# Side chains at the interface of a minibinder and a rotifer protein

Our starting design was a minibinder of 91 residues in three helices. The first two helices and the loop between them made most of the contacts, lying mainly against loops of the target, while the third added a few more. The target was a putative auto-transporter adhesin head GIN domain-containing protein from Bdelloidea.

Target sequence: MFMPDLPPLHPRVPSSSNSLLTRETHTFTTRSFTKINLSGGPFNVKLYHNKNSNDNYTSVEVEAEQSLHKLISIDIIQNDILTIRMIENLNLNNNHTNITLIIIYRELTELYIDGLINVQCVNQIQTHMFRLHHRGTGSIKLKLHVNILDAYLHSIGRIKLCGQVNDDAILKSLGVGDVDCRNLLTKKINVISSGIGNIYITAIDEINITLSGIGTVYYSGPLKQQIKTGLGNIMEMPINDQQIFNQDLD

Starting binder: SLAEDYERTFESLIEELEESGASAEELQESYDYAEDKLDGSIRDLRKRIKEAGFESEKRELRAIIRAQEDFLRGFKRIVRDRAEEEEAARQ

Predicted structure:
């Protein structure tokens, strides 16, 4: 492949259709959420943490071709779960589906992703416990400052988590692609992998790895337990792979 | 078995890809990434087959390779079908 590392889903090719992008903003001044459920896609999602203690502003801004807005369902269910999904889509294969979601939140404890969805955060997610559930395809790039991380990854794509987990992290990976957490400083981490690809992790006090998949788990820190029942390898991370790239995730 | 586990994972991913509203270009990008990773895995598994001492071990490794190859073929078909649908719509 001439360009195997092309940016996912960001390059746009103008079409002959009337494809001016429009923006719709959904504000939730009387309702709140701490969980986000994204399904379907294709979505490009940007997460903004509203840290202002005097402001309860939360919103979803949808940037899409005008005809697509009606196919995107946005609702808060169970008084706590912001749910965004494609209703049904018979025409997204016309190469002018370019849907950007900008989500401003106050507190985020759970992110559930099921579809062709790319997610990045603009600033860090700060909470006590954060749960990440990823199915489908797409890239995820998150910066975390949490005490407990629970990540379940059953997807095709690149996953990059950075920042800090002050106590425990659990990472379960069953998909295809690399899971790069070398710049996620954890205290203790348990990795359970049955997927394909490389996993990079860092912990201060304790690393436990159960590997039944293919590919290599690269670790930095005290390896306390390893169980290898599959065909992959477990290796200490080479110095060159331990580099931290702060400028990649502001 | 490992082969059965991979088959279940790949079948789920294929179903999600078929239901996706993504463009052929977006699906092609995802396919290229998956192909790169699985080609590397398949090459490694073929090397392990040559080094294996038992036929039962070779059989399991071949089953795993087949599951990965079947997934890539299914994914490629989805990308191709979507591209053909888009070309027909432009005419």
């Amino acid at each position: 492949m001439f360009m195997p590392d092309l940016p996912p889903l960001h390059p746009r090719v103008p079409s002959s259709s009337n494809s001016l992008l429009t923006r719709e903003t959904h504000t939730f001044t009387t309702r709140s959420f701490t969980k986000i459920n994204l399904s379907g896609g294709p979505f490009n999602v940007k997460l903004y943490h509203n840290k202002n203690s005097n402001d309860n502003y939360t919103s979803v801004e949808v940037e899409a071709e005008q005809s697509l807005h009606k196919l995107i369902s946005i609702d808060i269910i169970q008084n706590d779960i912001l749910t965004i999904r494609m209703i049904e889509n018979l025409n997204l294969n016309n190469n002018h589906t370019n849907i950007t979601l900008i989500i401003i939140y106050r507190e985020l404890t759970e992110l559930y992703i099921d579809g062709l969805i790319n997610v990045q955060c603009v600033n860090q997610i700060q909470t006590h416990m954060f749960r990440l559930h990823h199915r489908g395809t797409g890239s995820i790039k998150l910066k975390l400052h949490v005490n407990i991380l629970d990540a379940y990854l059953h997807s095709i794509g690149r996953i990059k988590l950075c920042g800090q987990v002050n106590d425990d992290a659990i990472l379960k990976s069953l998909g295809v692609g690399d899971v790069d957490c070398r710049n996620l400083l954890t205290k203790k981490i348990n990795v359970i992998s049955s997927g394909i690809g490389n996993i990079y992790i860092t912990a201060i006090d304790e690393i436990n790895i159960t590997l039944s998949g293919i590919g290599t788990v690269y670790y930095s820190g005290p390896l306390k337990q390893q169980i290898k029942t599959g065909l992959g390898n477990i290796m200490e991370m080479p110095i060159n792979d331990q580099q931290i790239f702060n400028q990649d995730l502001d | 078995s490992l082969a059965e586990d991979y088959e279940r994972t790949f079948e789920s991913l294929i179903e999600e890809l078929e239901e996706s509203g993504a463009s052929a270009e977006e699906l092609q990008e995802s396919y290229d990434y998956a192909e790169d990773k699985l080609d590397g895995s398949i090459r490694d598994l073929r090397k392990r087959i040559k080094e294996a001492g038992f036929e039962s071990e070779k059989r399991e490794l071949r089953a795993i390779i087949r599951a990965q190859e079947d997934f890539l073929r299914g994914f490629k078909r989805i990308v191709r079908d979507r591209a053909e649908e888009e070309e027909a719509a432009r005419q």

Nonpolar binder side chains covered the target's Ile156, Ile196 and Ile214, and salt bridges reached its Arg135 and Asp178. Nothing was measured at the bench: all structures and effects on binding were computed. Each mutant was made from, and compared with, the best design so far, which we will call the reference.

## Glu29 to Leu and Leu38 to Val

In the second helix, Glu29 had no steady partner, while Leu38 rested on target Val176 and Ile196. Substituting both was predicted to weaken binding. The mutant could not be placed reliably; valine may have been too short for that patch, but either substitution could have been responsible.

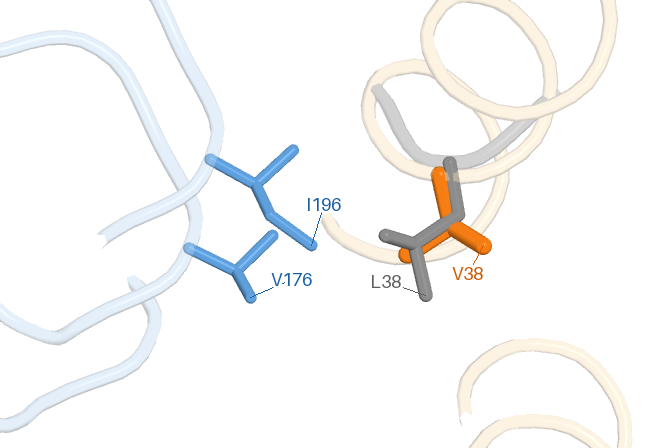
Leu38 to Val near target Val176 and Ile196, with the old side chain gray, the new one orange and target residues blue. Dashes in these pictures mark polar contacts in a single prediction; the text goes by what most predictions agree on, which may be fewer bonds.

## Lys37 to Met and Ser41 to Thr

On the same helix, Lys37 formed a salt bridge with target Asp178, and Ser41 grazed target Ile196 and Ile214. Predicted affinity was lower, and the binding position was uncertain. Methionine has no charge to offer an aspartate, which may explain part of the loss.

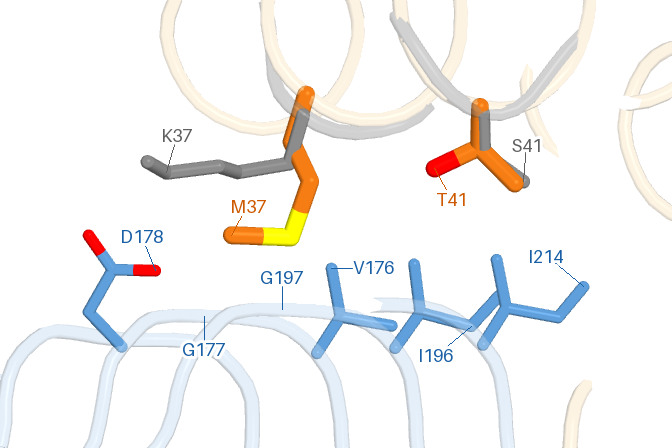
Lys37 to Met and Ser41 to Thr, overlaid on the reference pose, with target Asp178, Ile196 and Ile214.

## Leu2 to Gln

At the start of the first helix, Leu2 lay against target Ser212. Glutamine was superior by the score and entered the reference. It hydrogen-bonded to that serine's backbone, suggesting that this edge of the site suited a polar group.

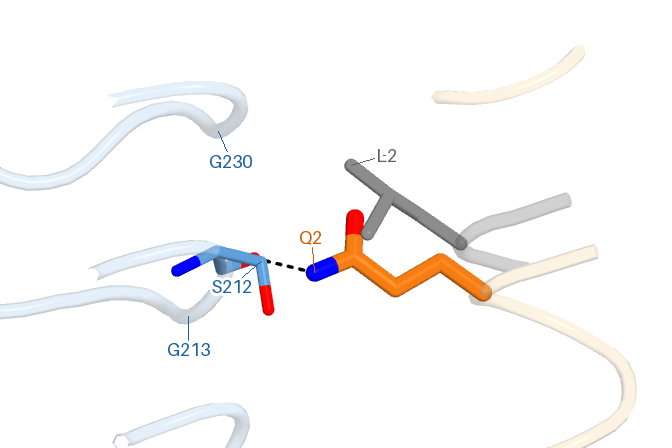
Leu2 to Gln beside target Ser212, Gly213 and Gly230.

## Asp44 to Val

Asp44, in the second helix, made no lasting contact with the target. Valine was predicted to weaken binding greatly, and no dependable pose emerged. Contacts did not explain this, although valine is generally a poor helix former.

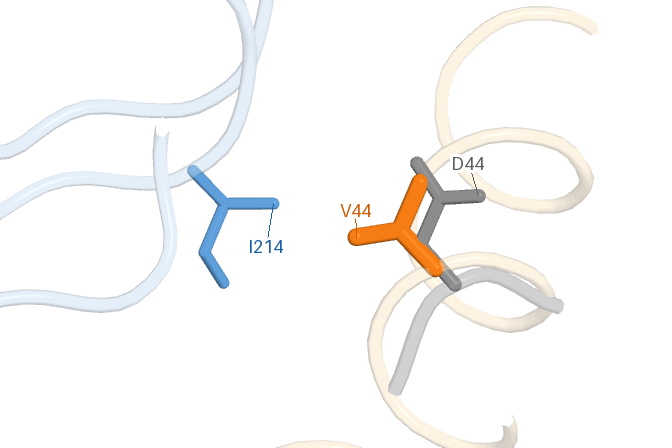
Asp44 to Val, overlaid on the reference pose, near target Ile214.

## Tyr6 to Phe and Gly21 to Lys

Tyr6, in the first helix, covered target Ile196 and Ile214; Gly21, in the binder's loop, brushed target Pro42 and Leu92. This mutant was far inferior by the score. Its placement was unreliable, and the effect of removing a hydroxyl could not be separated from that of replacing a flexible glycine.

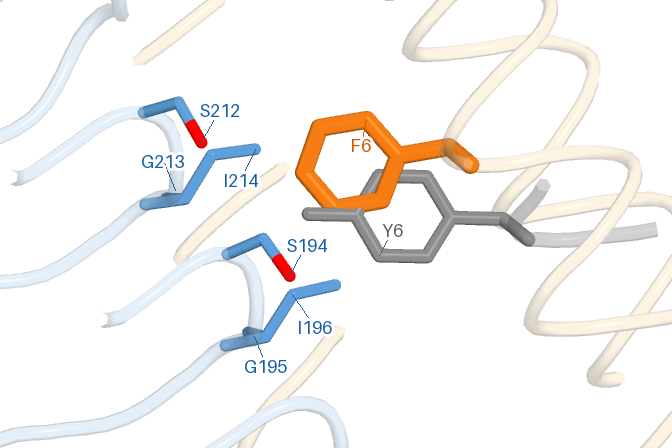
Tyr6 to Phe among target Ser194, Ile196, Ser212 and Ile214.

## Ser20 to Thr

The loop's Ser20 only just reached target Leu116. With threonine, predicted affinity was much lower, and the binder had no well-defined position. Perhaps the loop, as it then stood, accommodated the extra methyl poorly.

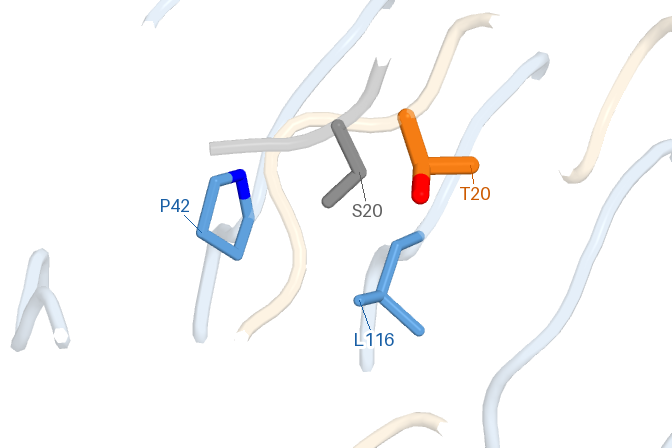
Ser20 to Thr near target Pro42 and Leu116.

## Thr9 to Ser and Ser12 to Val

In the reference's first helix, Thr9 lightly touched target His154, and Ser12 did the same to target Arg135. The pair of substitutions was predicted to strengthen binding greatly, and both were kept. Ser9 now hydrogen-bonded to the histidine through backbone and side chain, Val12 packed against it, and binder Lys37 gained contact with target Val176. Holding one histidine by both polar and nonpolar contacts probably helped.

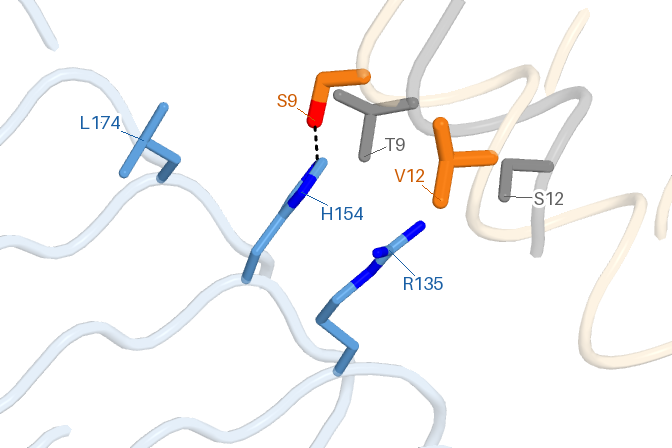
Thr9 to Ser and Ser12 to Val with target Arg135, His154 and Leu174.

## Ser9 to Leu and Arg90 to Thr

Ser9 held those bonds to target His154, while Arg90, ending the third helix, skimmed target Asn95. By the score, the mutant was far inferior. There was no trustworthy pose to inspect, but leucine's bulk and lack of a hydroxyl were plausible causes.

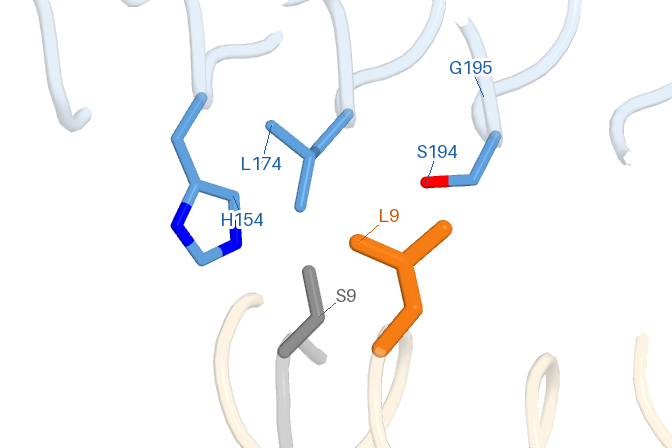
Ser9 to Leu beside target His154, Leu174 and Ser194.

## Ser9 to Asp, Glu26 to Asn and Ser41 to Ala

Here Ser9, the partner of target His154, changed along with two second-helix residues making faint contacts: Glu26 around target Pro42 and Leu116, and Ser41 at target Ile196 and Ile214. Predicted affinity was far lower. Asn26 settled on the leucine and Ala41 remained marginal, but Asp9 hardly met the histidine, and binder Leu13 left target Ser155. The lost hydrogen bonds were again a likely cause, though not an isolated one.

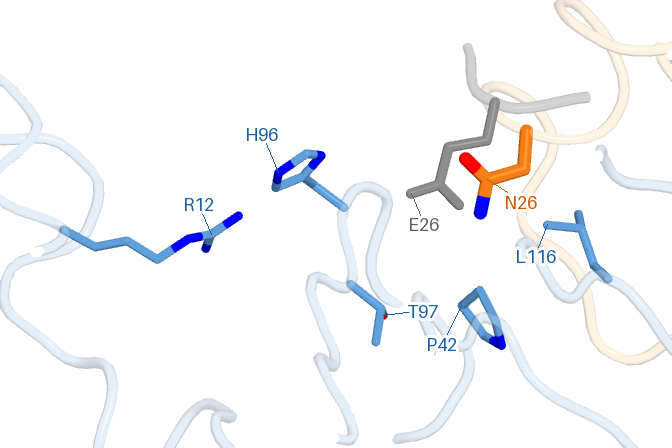
Glu26 to Asn with target Pro42, Thr97 and Leu116.

## Leu13 to Met and Tyr33 to Met

Leu13, in the first helix, sat on target Ser155 and Ile156. Tyr33, in the second, spanned target Leu9, Gly157, Arg158 and Gly177 and hydrogen-bonded to the backbone of target Asp178. The methionines were predicted to weaken binding sharply. The pose changed, leaving Met33 on target Ile156 and Met13 scarcely engaged. A flexible chain probably could not replace tyrosine's flat ring and hydroxyl, though losing the leucine may also have mattered.

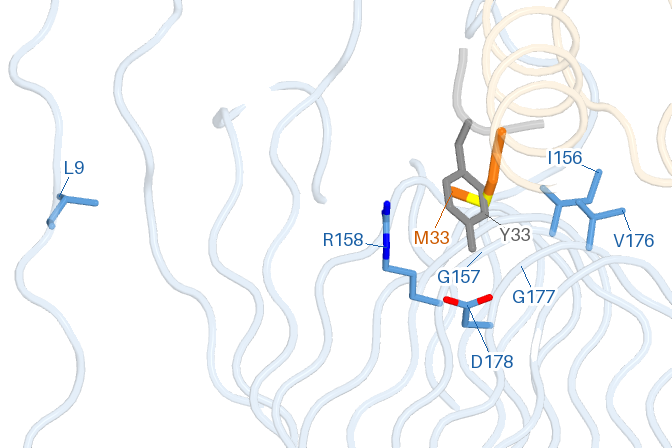
Tyr33 to Met with target Ile156, Gly157, Arg158, Gly177 and Asp178.

## Glu16 to Ser and Gly21 to Lys

Glu16 put a negative charge from the first helix close to target Asp114, and Gly21 grazed target Leu90 and Leu92. Predicted affinity was higher, making this the reference. Ser16 hydrogen-bonded to the aspartate, while Lys21 lay across target Gly40, Met86, Glu88 and Asn89 and bonded backbone to backbone with target Leu90. Other contacts shifted too, with binder Phe10 reaching target Ile196. Relief of repulsion and a better-seated loop may both have contributed. Notice that Lys21 had appeared earlier, in different company, with the opposite outcome.

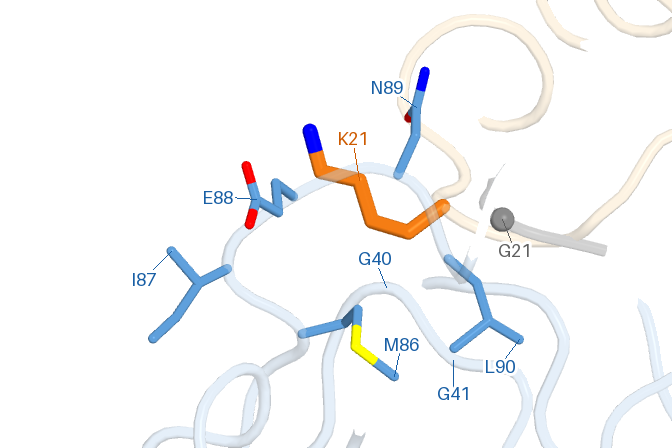
Gly21 to Lys with target Gly40, Met86, Glu88, Asn89 and Leu90.

## Ser41 to Ala and Gln68 to Ile

Ser41 bordered target Ile196 and Ile214, and the third helix's Gln68 leaned on the former. Predicted affinity was essentially unchanged, so the reference stayed. Ala41 met target Ile214 and Ile68 met target Ile196, but binder Phe10 lost its contact there, possibly cancelling any gain.

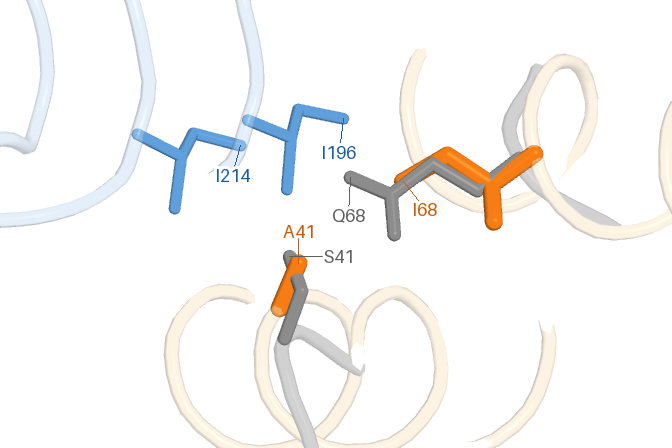
Ser41 to Ala and Gln68 to Ile at target Ile196 and Ile214.

## Glu25 to Ile and Glu26 to Asp

Early in the second helix, Glu25 touched target His96, while Glu26 touched target Pro42 and hydrogen-bonded to target Thr97. The mutant was about level by the score and was not kept. Ile25 spread over target Asn94, Asn95 and His96, and Asp26 bonded to target His96 and the Thr97 backbone, apparently an even exchange.

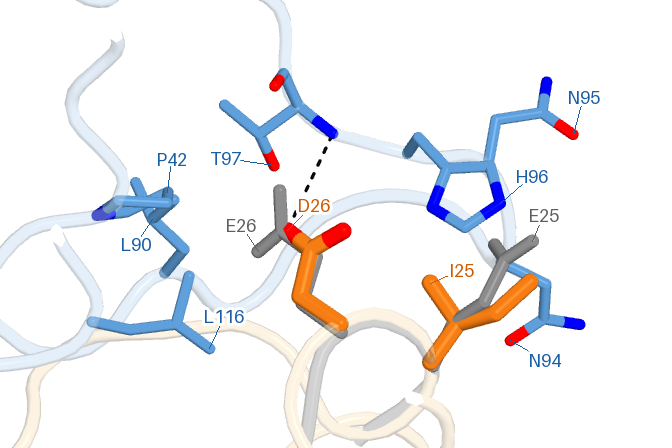
Glu25 to Ile and Glu26 to Asp near target Pro42, Asn94, Asn95, His96 and Thr97.

## Glu51 to Arg and Gln68 to Ser

Glu51, in the second helix, had no regular target contact, whereas Gln68 rested on target Ile196. These substitutions were predicted to weaken binding. Neither new residue engaged the target, and binder Leu38 lost target Val176. Serine may have lacked the reach that glutamine and isoleucine shared.

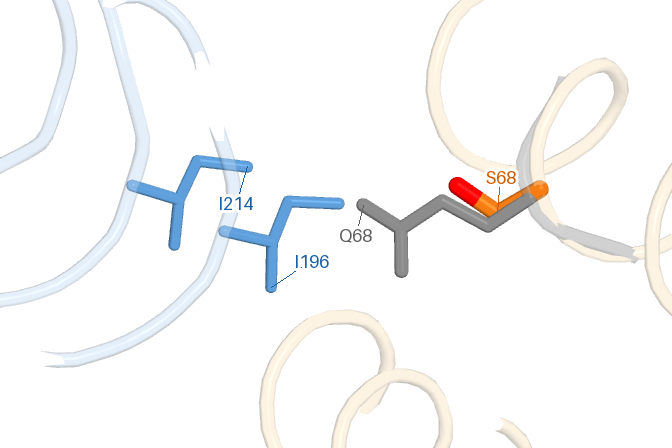
Gln68 to Ser near target Ile196 and Ile214.

## Ala22 to Val

The loop's Ala22 nestled against target Pro42 and Leu116. Valine proved far inferior by the score. It kept both partners, but binder Lys21 lost its backbone bond to target Leu90, suggesting that the added bulk displaced the loop.

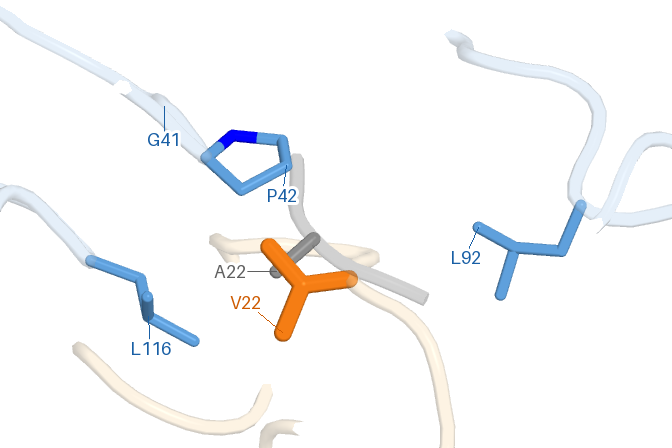
Ala22 to Val with target Gly41, Pro42, Leu92 and Leu116.

## Ser16 to Tyr and Glu85 to Thr

Ser16 hydrogen-bonded to target Asp114, and Glu85, in the third helix, brushed target Asn89 and Leu92. Predicted affinity came out much lower. Tyr16 engaged target Arg135 and Gly136 instead, Thr85 had no steady partner, and binder Lys21 and Ala22 each lost a contact. The large ring may have unseated the nearby loop.

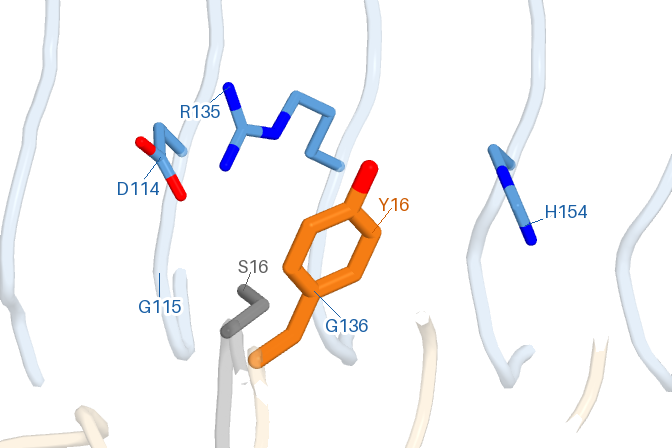
Ser16 to Tyr with target Asp114, Arg135 and Gly136.

## Glu19 to Arg, Ser20 to Thr and Arg48 to Gly

Glu19, ending the first helix, sat near the like charge of target Asp114. Ser20 skimmed target Gly40, Asn89 and Leu116, and the second helix's Arg48 lay on target Leu231, bonding to its backbone. Together the substitutions were predicted to strengthen binding, and all were kept.

Arg19 formed a salt bridge with target Asp114, despite nearing target Arg135, and Thr20 packed against target Leu116. These gains apparently outweighed Gly48's faint contact and the loss of binder Lys21's bond to target Leu90. Thr20 alone had fared badly, so its effect probably depended on its neighbours.

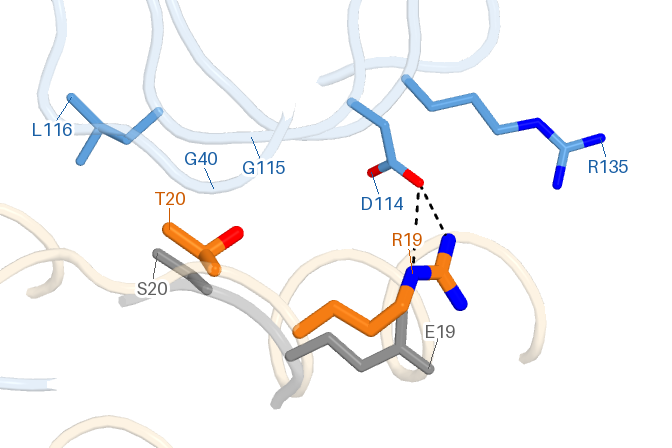
Glu19 to Arg and Ser20 to Thr with target Asp114, Leu116 and Arg135.

## The final design and what the target wanted

That mutant was the best overall, with predicted affinity far higher than at the start and a confidently modelled interface. It carried Gln2, Ser9, Val12, Ser16, Arg19, Thr20, Lys21 and Gly48.

Final binder: SQAEDYERSFEVLIESLERTKASAEELQESYDYAEDKLDGSIRDLRKGIKEAGFESEKRELRAIIRAQEDFLRGFKRIVRDRAEEEEAARQ

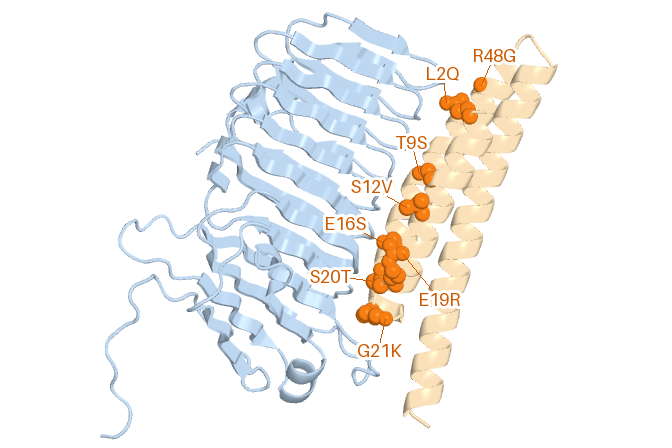
The final complex, with the target pale blue, the binder pale orange and side chains that differ from the start as orange spheres.

The predictions favored a largely nonpolar core: binder Tyr6, Phe10, Leu38 and Gln68 around target Ile196, and binder Leu13, Leu17, Phe71 and Phe75 around target Ile156. Beside it, they favored keeping Tyr33's ring and Lys37's positive charge near target Asp178. Target His154 was best served by a small hydroxyl at binder position 9 together with valine at 12, and target Asp114 by serine at 16 and a positive charge at 19. In the binder's loop, the preferred combination included a long lysine at 21 and a small alanine at 22.

The predictions argued against valine at binder positions 22 and 44. They also disfavored mutants that included leucine or aspartate at 9, a large ring at 16, methionines at 13 and 33, or short side chains at 38 or 68, although each of those came with other substitutions.